# Reading a Nanobody Interface on DivK, One Mutant at a Time

## The target and its site

The target is DivK, a polar-differentiation response regulator from Gammaproteobacteria; the sequence used may be only one domain of it. Response regulators relay signals inside bacterial cells.

Target sequence: MYRKPWKRHYLSPGETAEILKVTPASLRGWTRKGILRAETTRGGHRRFPVSEVIRLARIKGLDVESSLLMSFRLLIIDSDIESCMALQKSLSSFAGVSKVRVAHDGFTAGCLVTQFHPDVILLDLNVPGIDSAQICSFIKRDHQTKFIRVIAMCRNCSKKLQKQIVNLGAEVCFSKPLPLNSLKQALGLEDLDD

The binder is a nanobody, which meets its target mainly through three loops, CDR1 to CDR3.

Starting nanobody: EVQLVESGGGLVQPGGSLRLSCAASGRTIGGYPMGWYRQAPGKGRELVAGILAFSDITGYADSVKGRFTISRDNAKNTLYLQMNSLRPEDTAVYYCAFLYYDEDDESGEVKYYWGQGTLVTVSS

Co-folded model of the target and the binder:
């Protein structure tokens, strides 16, 4: 019995090197020689289409673990430091989560969106100095980030705010404190924690 | 590695204008969050103006809204701060900041790279 992985679109250079069993230097050389196709983000960081990595892994005779393809990289954007640390710890223990990073303001968030290569963003709607609607709209409009899944959260979510953020491309808006079972279901991870 | 060199500070009268520049080298600045911070004597470093990484959305401290304009020229790899209608309370050392994430850093922290600062003095 086999569980289908979620569709990730891109892998980071580190994830790619790990899957292909090579050094980062070899990976850069392969990209230069056209052996492995890469894309370059606006900030100059490379990312690798999952299909390209799987293709080359199969050519090299490597067995690509489905758990690596199902492992999400999560970015939490929330100004509440203590609750973020607790959430990060909880999410990092999930079998379907490979890395969790946190950003407490718009500048660190912007850095991580383009450089951490998240698969999912957990976006608090009440981060000071950040217009969460603008961030969500930009992520979903931009060619390089539109595949990132956005799950919103807020403490006092009016129906108007929930509707607004979903219309901008968030999948759902949860009320805080975040219900971890509902989050697992939204991410499709409940079958992985058996 | 990123190096940041600020310029354009100096002494100006109240109501005057200055334009700060931050020349970056070692990395292209497009797609990265950057900002101007300032530190007045005896105070902590505070954000003045910033540009978000994944758009040219700008943000300003309330104390400078309508007077200061942040901009970025990716071709020249340079960040600017146009400061108009300067007040004595704008007197500070102004710092350019560049934010960077290293995947191999186990802390997972975003790093700040700072320039050396440029002094702005607003005095009659």
């Amino acid at each position: 019995m086999y569980r289908k992985p979620w569709k990730r679109h891109y892998l980071s250079p580190g994830e790619t090197a790990e899957i292909l069993k090579v050094t980062p230097a070899s990976l850069r050389g392969w990209t230069r020689k056209g052996i492995l196709r890469a894309e370059t983000t606006r900030g100059g960081h490379r990312r690798f289409p999952v299909s390209e990595v799987i293709r080359l892994a199969r050519i090299k005779g490597l067995d690509v673990e489905s758990s690596l393809l199902m492992s999400f990289r999560l970015l939490i954007i929330d100004s509440d430091i203590e609750s973020c640390m607790a959430l990060q710890k909880s999410l990092s223990s999930f079998a379907g989560v490979s890395k969790v990073r946190v950003a407490h303001d718009g500048f660190t968030a912007g850095c991580l969106v383009t450089q951490f290569h998240p698969d999912v963003i957990l976006l608090d709607l009440n981060v000071p100095g950040i217009d969460s609607a603008q961030i969500c709209s930009f992520i979903k409009r931009d060619h390089q980030t539109k595949f990132i899944r956005v799950i919103a959260m807020c403490r006092n979510c009016s129906k108007k705010l929930q509707k607004q953020i979903v219309n901008l491309g968030a999948e759902v808006c949860f009320s805080k404190p975040l219900p971890l079972n509902s989050l697992k279901q939204a991410l499709g991870l409940e079958d992985l924690d058996d | 590695e990123v190096q940041l060199v600020e310029s354009g500070g100096g002494l100006v009268q109240p109501g005057g204008s200055l334009r700060l520049s931050c020349a970056a080298s070692g990395r292209t600045i497009g797609g990265y969050p950057m900002g101007w911070y300032r530190q007045a004597p005896g105070k902590g470093r505070e954000l003045v103006a910033g540009i978000l990484a994944f758009s040219d959305i700008t943000g300003y401290a309330d104390s400078v809204k309508g007077r200061f304009t942040i901009s970025r020229d990716n071709a020249k790899n340079t960040l600017y701060l146009q400061m108009n209608s300067l007040r004595p309370e704008d007197t500070a050392v102004y710092y350019c900041a560049f934010l960077y994430y290293d995947e191999d850093d186990e802390s997972g922290e975003v790093k700040y790279y700072w320039g050396q600062g440029t002094l702005v003095t607003v005095s009659s």

Numbering simply runs along each chain. Nothing here has been tested at the bench: the structures and the effects on binding all come from a model.

The site on the target centres on a helix running from Gly106 to Phe116, with greasy residues such as Phe107, Cys111 and Leu112. Phe138 lies on a second helix, and the positively charged Arg73, Lys99 and Arg101 sit on nearby strands. Each mutant below is built on the running best, the best design so far. Try to guess each answer before reading it.

## CDR3 against the charged strands

Q: What does the mutant Tyr101Phe + Glu103Tyr + Val110Asn do, with all three swaps in CDR3?

A: It is predicted to bind much worse, so the running best stays. There, Tyr101 hydrogen-bonds to target Arg101, Glu103 forms a salt bridge with Arg73 and Lys99, and Val110 packs against Thr108, Cys111 and Leu112. The model finds no trustworthy placement for the new side chains. Losing the negative charge of Glu103 may contribute, but three swaps came together.

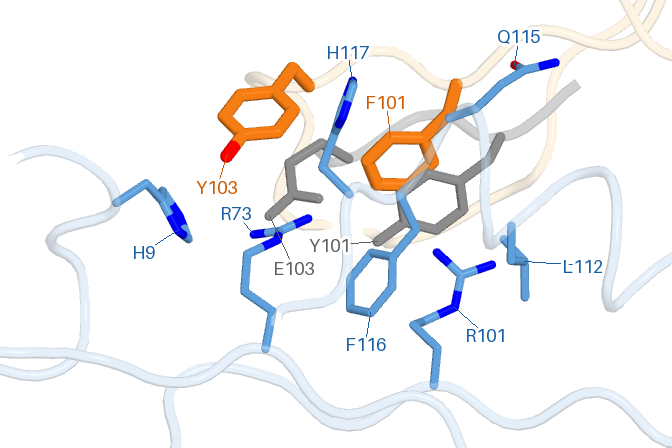
Tyr101Phe and Glu103Tyr near target residues Arg73, Arg101 and Phe116, with the old side chain gray, the new one orange and the target blue. Dashes in these pictures mark polar contacts in a single prediction; some don't hold up in repeat predictions, and the text doesn't count them.

Q: How does Ile51Val + Phe54Tyr + Tyr101Ile fare, with two swaps in CDR2 and one in CDR3?

A: Predicted affinity falls sharply, and the running best is kept. Ile101 still packs against Leu112, Gln115 and Phe116, but both the bond to Arg101 and the backbone hydrogen bond to Gln115 disappear. Tyr54 loses Phe54's contacts with Gly110, Val113, Thr114 and Phe138, while Val51 brushes Phe107 just as Ile51 did. The whole pose also shifts. Isoleucine has no polar group to offer Arg101, a likely part of the cost.

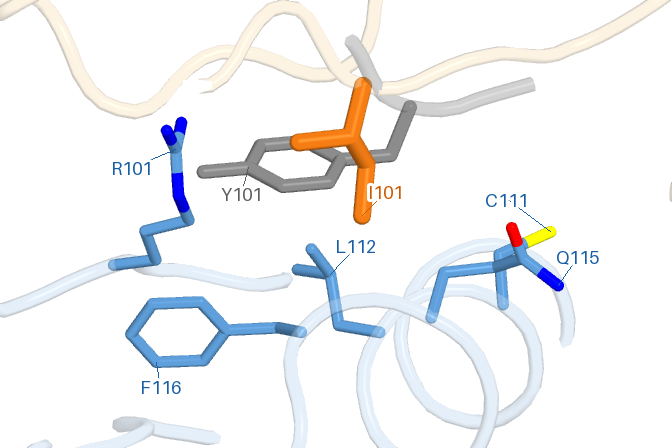
Tyr101Ile beside target residues Arg101, Leu112, Gln115 and Phe116.

Q: Can a larger aromatic serve at position 101, in Gly30Pro + Tyr101Trp?

A: This mutant scores far below the running best, which is unchanged. Trp101 keeps its packing on Leu112, Gln115 and Phe116 and its backbone bond to Gln115, but loses Arg101 altogether. Pro30, in CDR1, gives up only a light touch on Arg42. Elsewhere, Phe54 loses Val113 and Glu103 no longer packs against Lys99. Extra aromatic surface apparently does not make up for the missing bond to Arg101, though Pro30 may share the blame.

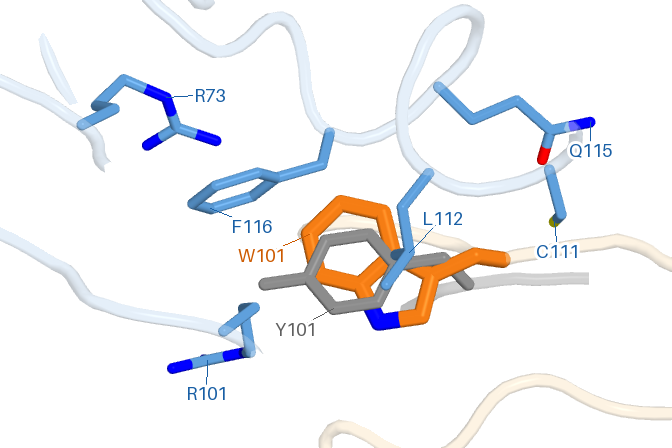
Tyr101Trp beside target residues Arg101, Leu112, Gln115 and Phe116.

## Phe54 and its CDR3 neighbours

Q: What follows from Gly31Thr + Phe54Trp + Glu103Tyr, one swap in each loop?

A: The mutant is predicted to bind worse and is dropped. Trp54 keeps Gly110, Val113 and Thr114 but loses Phe138. Tyr103 packs against Arg73, Lys99 and Phe116 and gains a backbone hydrogen bond to Lys99, yet the salt bridge is gone. Thr31 makes only light contact, now with Gln115. A neutral tyrosine probably cannot replace the charge attraction, although the swaps are not separated.

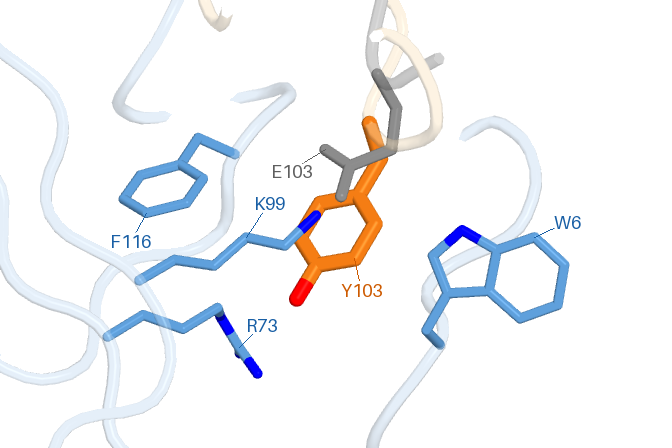
Glu103Tyr near target residues Trp6, Arg73, Lys99 and Phe116.

Q: And Phe54Lys + Tyr101His, which puts more polar side chains in CDR2 and CDR3?

A: Predicted affinity falls, and the running best stands. Lys54 holds no steady contact where Phe54 packed against Val113 and Phe138. His101 keeps Tyr101's packing and backbone bond but not the hydrogen bond to Arg101. Leu52 gains Gly110, while Glu103 loses its packing on Lys99. A charged lysine seems a poor match for that greasy surface.

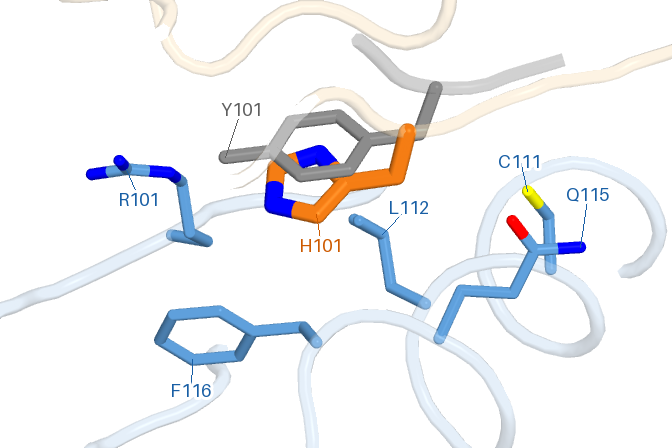
Tyr101His beside target residues Arg101, Leu112, Gln115 and Phe116.

## CDR1 beside Arg42 and Gly43

Q: What happens when lightly used positions change, in Gly31Leu + Gly50Glu + Asp105Asn?

A: The mutant is predicted to be very harmful, and the running best is retained. Beforehand, Gly31 only grazes Arg42, Gly43 and Thr114, Gly50 grazes Phe107, and Asp105 grazes Arg101. No reliable placement emerges for the replacements, so the contacts cannot explain the drop. A charged Glu50 near Phe107 is one plausible problem among three.

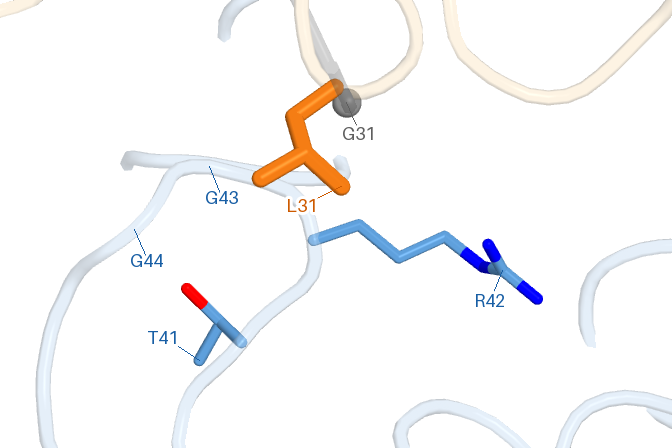
Gly31Leu near target residues Thr41, Arg42, Gly43 and Gly44.

Q: Does trimming side chains matter in Tyr32Phe + Tyr100Glu + Val110Ala, which spans CDR1 and CDR3?

A: It scores below the running best, which does not change. Phe32 keeps Gly43 but loses Gln115. Glu100 makes only light contacts, as Tyr100 did, adding His45 to Cys111 and Gln115. Ala110 retains Cys111 but loses Thr108 and Leu112, probably because it is smaller. Which swap costs most is unclear.

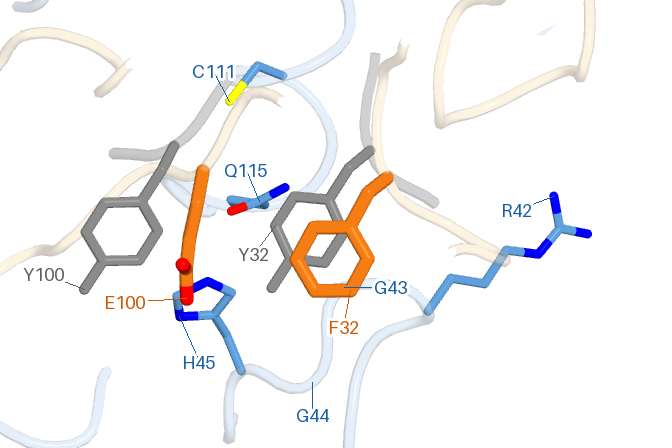
Tyr32Phe and Tyr100Glu near target residues Gly43, His45, Cys111 and Gln115.

Q: What do the modest changes Gly31Ser + Ile57Leu bring, in CDR1 and CDR2?

A: Predicted affinity rises, and this mutant becomes the running best. Leu57 packs against Gln134, which Ile57 only brushed, and Ser31 lightly touches Arg42, Gly43 and Gln115. The gain at Gln134 may help, but the contacts do not fully explain the result: Tyr32 loses Gln115, and Phe54 loses Val113 and Phe138.

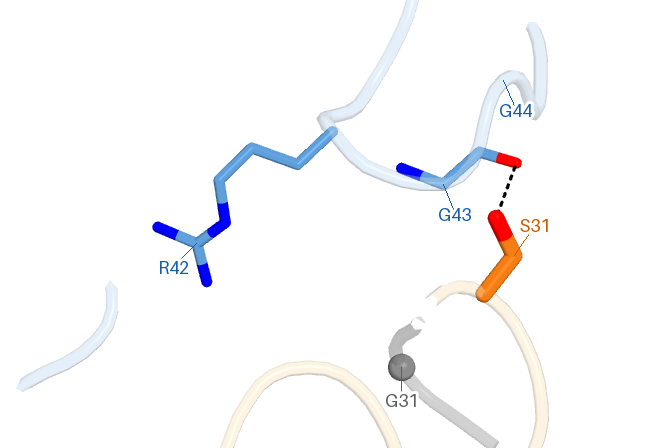
Gly31Ser near target residues Arg42, Gly43 and Gly44.

## Between CDR2 and CDR3

Q: How do smaller side chains perform in Phe54Val + Tyr101Thr?

A: This mutant is predicted to bind much worse, leaving the running best in place. Phe54, which now packs against Arg42 and Gly43, gives way to a valine with no steady contact. Thr101 loses the hydrogen bond to Arg101 and the backbone bond to Gln115, and only skims the surface. Both replacements are probably too small to reach as far.

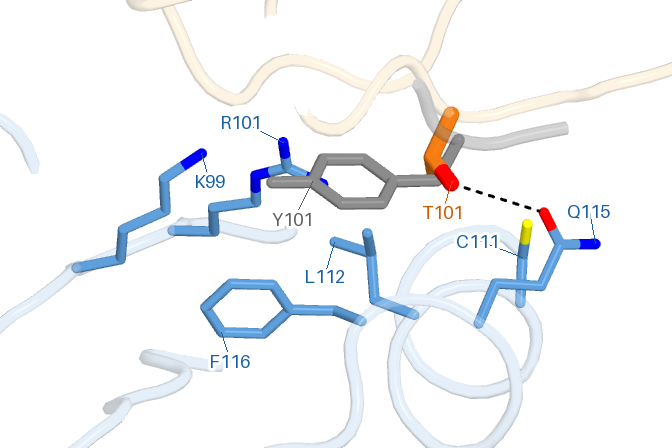
Tyr101Thr beside target residues Arg101, Leu112, Gln115 and Phe116.

## The Phe107 and Cys111 patch

Q: What is the effect of Pro33Thr + Ala53Gly + Ser55Gly, one swap in CDR1 and two in CDR2?

A: The combination is predicted to be helpful and is carried forward as the running best. Thr33 still packs against Phe107 and Cys111, and its side chain adds a hydrogen bond to the backbone of Cys111, something proline's cannot do. Gly53 lightly touches Thr114, and Gly55 touches Phe138 and Asp142. Leu52 gains Ile130, Phe54 gains Gly110 and Val113, and Leu99 loses Phe107. The new bond is a likely contributor, not a proven one.

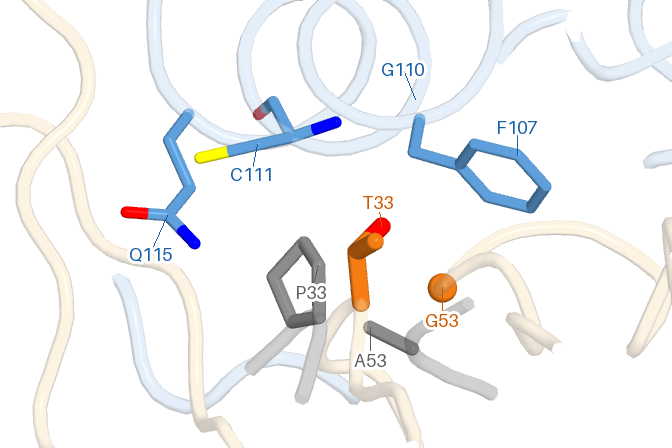
Pro33Thr and Ala53Gly near target residues Phe107, Gly110, Cys111 and Gln115.

Q: Does tryptophan suit position 101 in this newer background, in Tyr100Phe + Tyr101Trp?

A: Predicted affinity falls, and the running best holds. Phe100 keeps the same light touches on Cys111 and Gln115. Trp101 again loses Arg101 while keeping its other contacts. Leu99 gains Phe107 but loses its backbone bond to Gln115, Tyr112 gains Thr108, and Glu103 loses its packing on Lys99. The missing polar link to Arg101 is the likeliest cost.

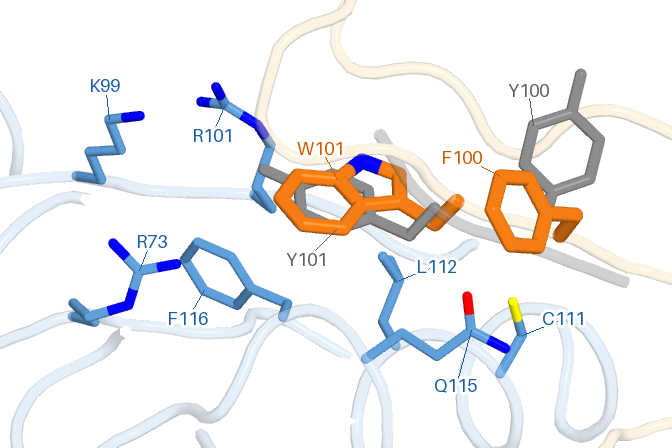
Tyr101Trp and Tyr100Phe near target residues Arg101, Cys111, Leu112 and Phe116.

Q: What does the single swap Gly59Ile do at the edge of CDR2?

A: It scores above the running best and replaces it. Gly59 merely brushed Phe107, Gly129 and Ile130, whereas Ile59 packs firmly against Phe107. Tyr37 and Leu99 also gain Phe107, while Leu52 and Leu57 lose Ile130. A greasy side chain plausibly suits this aromatic neighbour, and here the swap stands alone.

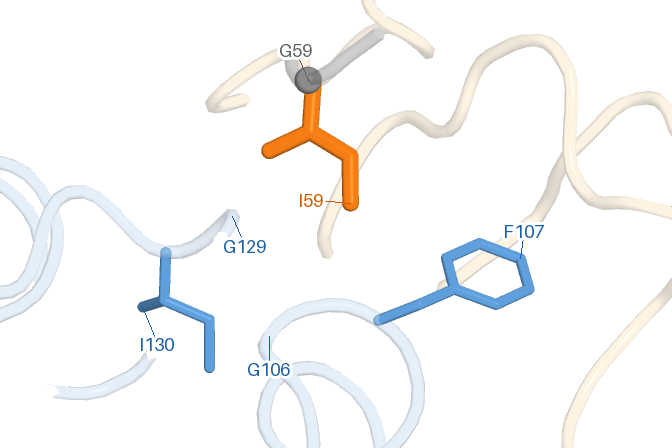
Gly59Ile near target residues Gly106, Phe107, Gly129 and Ile130.

Q: What comes of Thr28Asp + Gly30Leu + Val110Tyr, two swaps in CDR1 and one in CDR3?

A: The mutant is predicted to bind much worse, so the running best remains. Positions 28 and 30 have no steady contact before or after. Tyr110 keeps Thr108 and Leu112 but loses Cys111; Tyr112 gains Phe107, and Glu103 loses its backbone bond to Lys99. Tyr110 may be too bulky, but these contacts do not account for so large a drop.

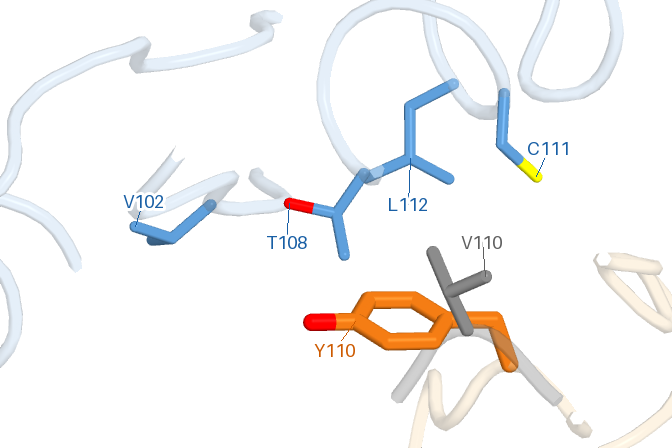
Val110Tyr near target residues Val102, Thr108, Cys111 and Leu112.

Q: Is more greasy surface useful in Thr33Phe + Ile59Met?

A: Predicted affinity drops a long way, and the running best is kept. Phe33 packs against Phe107, Gly110, Cys111 and Thr114, but cannot make Thr33's side-chain hydrogen bonds to the backbones of Gly110 and Cys111. Met59 keeps Phe107 and adds Gly106. Tyr32 loses Gln115, while Phe54 and Gly55 lose Asp142. The lost polar bonds may outweigh the added packing, though Met59 is not ruled out.

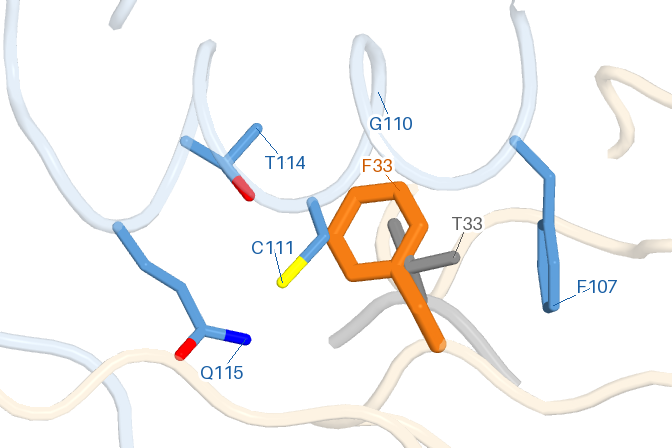
Thr33Phe near target residues Phe107, Gly110, Cys111 and Thr114.

## CDR2 beside Asp142

Q: What does a large side chain do at position 55, in Gly55Tyr alone?

A: It is predicted to be harmful, and the running best stays. Tyr55 packs against Phe138 and Asp142, but Gly55's backbone hydrogen bond to Asp142 is lost. Thr33 loses its bond to Gly110, and Phe54 loses Ile139 and Asp142, even as Tyr112 gains Phe107 and Thr108. The bulk of tyrosine probably disturbs a close fit.

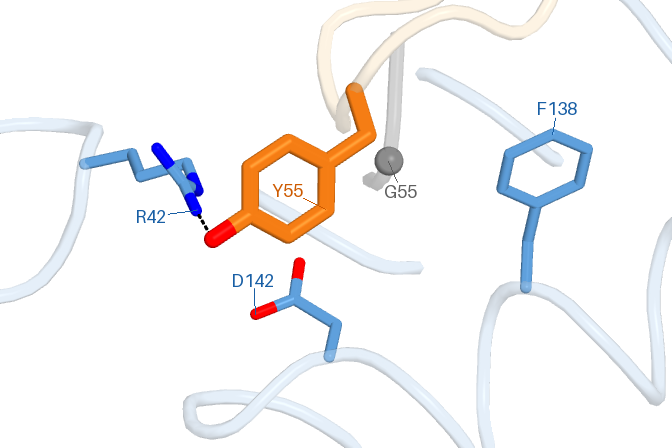
Gly55Tyr near target residues Arg42, Phe138 and Asp142.

Q: How does Gly53Lys + Glu103Tyr + Val110Trp fare, across CDR2 and CDR3?

A: It scores far below the running best, which is unchanged. Gly53 had only light contacts with Gly110, Thr114 and Asp142, whereas Glu103 held Arg73 and Lys99, and Val110 packed against Thr108, Cys111 and Leu112. No dependable placement is predicted for the new trio. Removing the charge at 103 is a plausible cost, not an isolated one.

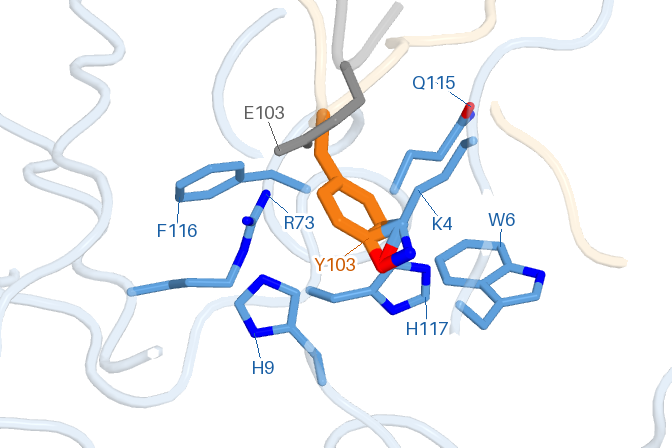
Glu103Tyr near target residues Trp6, Arg73, Gln115 and Phe116.

## Under the loops at Phe107

Q: What happens when Gly35Lys places a long side chain beside the patch?

A: The mutant is predicted to bind worse and is not adopted. Lys35 packs against Phe107, which Gly35 only brushed, and Ser31 gains a backbone bond to Thr114. In exchange, Tyr37 loses Phe107, and Leu99 loses Thr108 and its backbone bond to Gln115. A long, charged chain probably crowds this greasy spot.

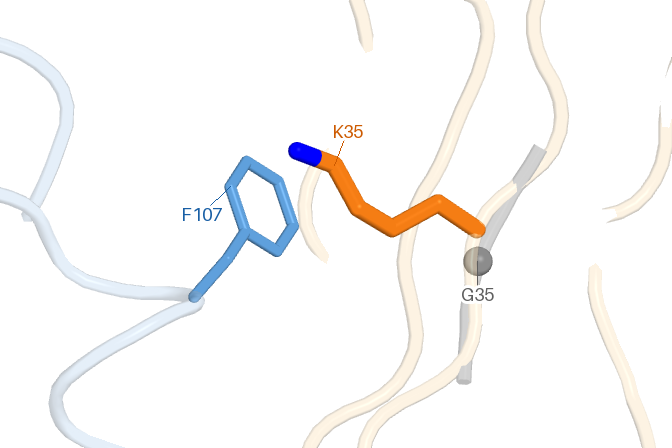
Gly35Lys beside target residue Phe107.

## The final design and what the site wants

The overall best is the mutant that introduced Gly59Ile. It also carries Gly31Ser, Ile57Leu, Pro33Thr, Ala53Gly and Ser55Gly, and is predicted to bind far better than the start.

Final nanobody: EVQLVESGGGLVQPGGSLRLSCAASGRTIGSYTMGWYRQAPGKGRELVAGILGFGDLTIYADSVKGRFTISRDNAKNTLYLQMNSLRPEDTAVYYCAFLYYDEDDESGEVKYYWGQGTLVTVSS

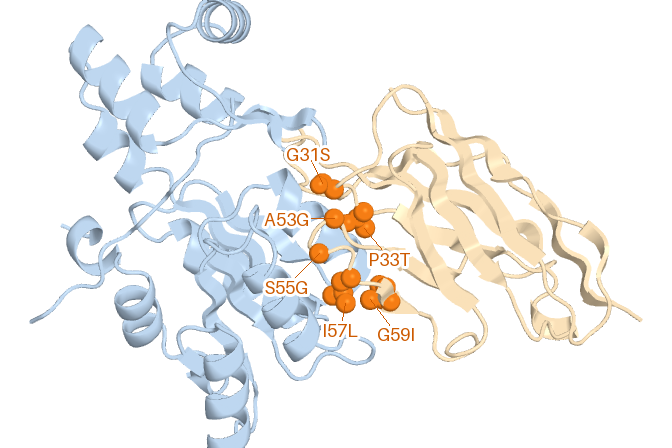
The whole final complex, with the target pale blue, the binder pale orange and the side chains that differ from the start as orange spheres.

The predictions favor a binder that pairs greasy packing with a few well-placed polar groups. At position 101, tyrosine both packs and bonds to Arg101; every replacement tried coincides with a fall, though never alone. Position 103 favors a negative charge facing Arg73 and Lys99, and position 110 a mid-sized greasy valine, with the same caveat.

In CDR2, Phe54 appears to suit the groove between the helices better than the polar, smaller or larger replacements tried, all in company. Leucine at 57 looks favorable alongside Ser31. Isoleucine at 59 has the clearest support, facing Phe107. Position 33 favors a small side chain that can hydrogen-bond to the helix backbone.

What to avoid is bulk where glycine fits closely: Gly55Tyr and Gly35Lys each lower predicted affinity on their own. More contact is not automatically better; the predictions favor added packing only when it leaves the existing polar bonds in place.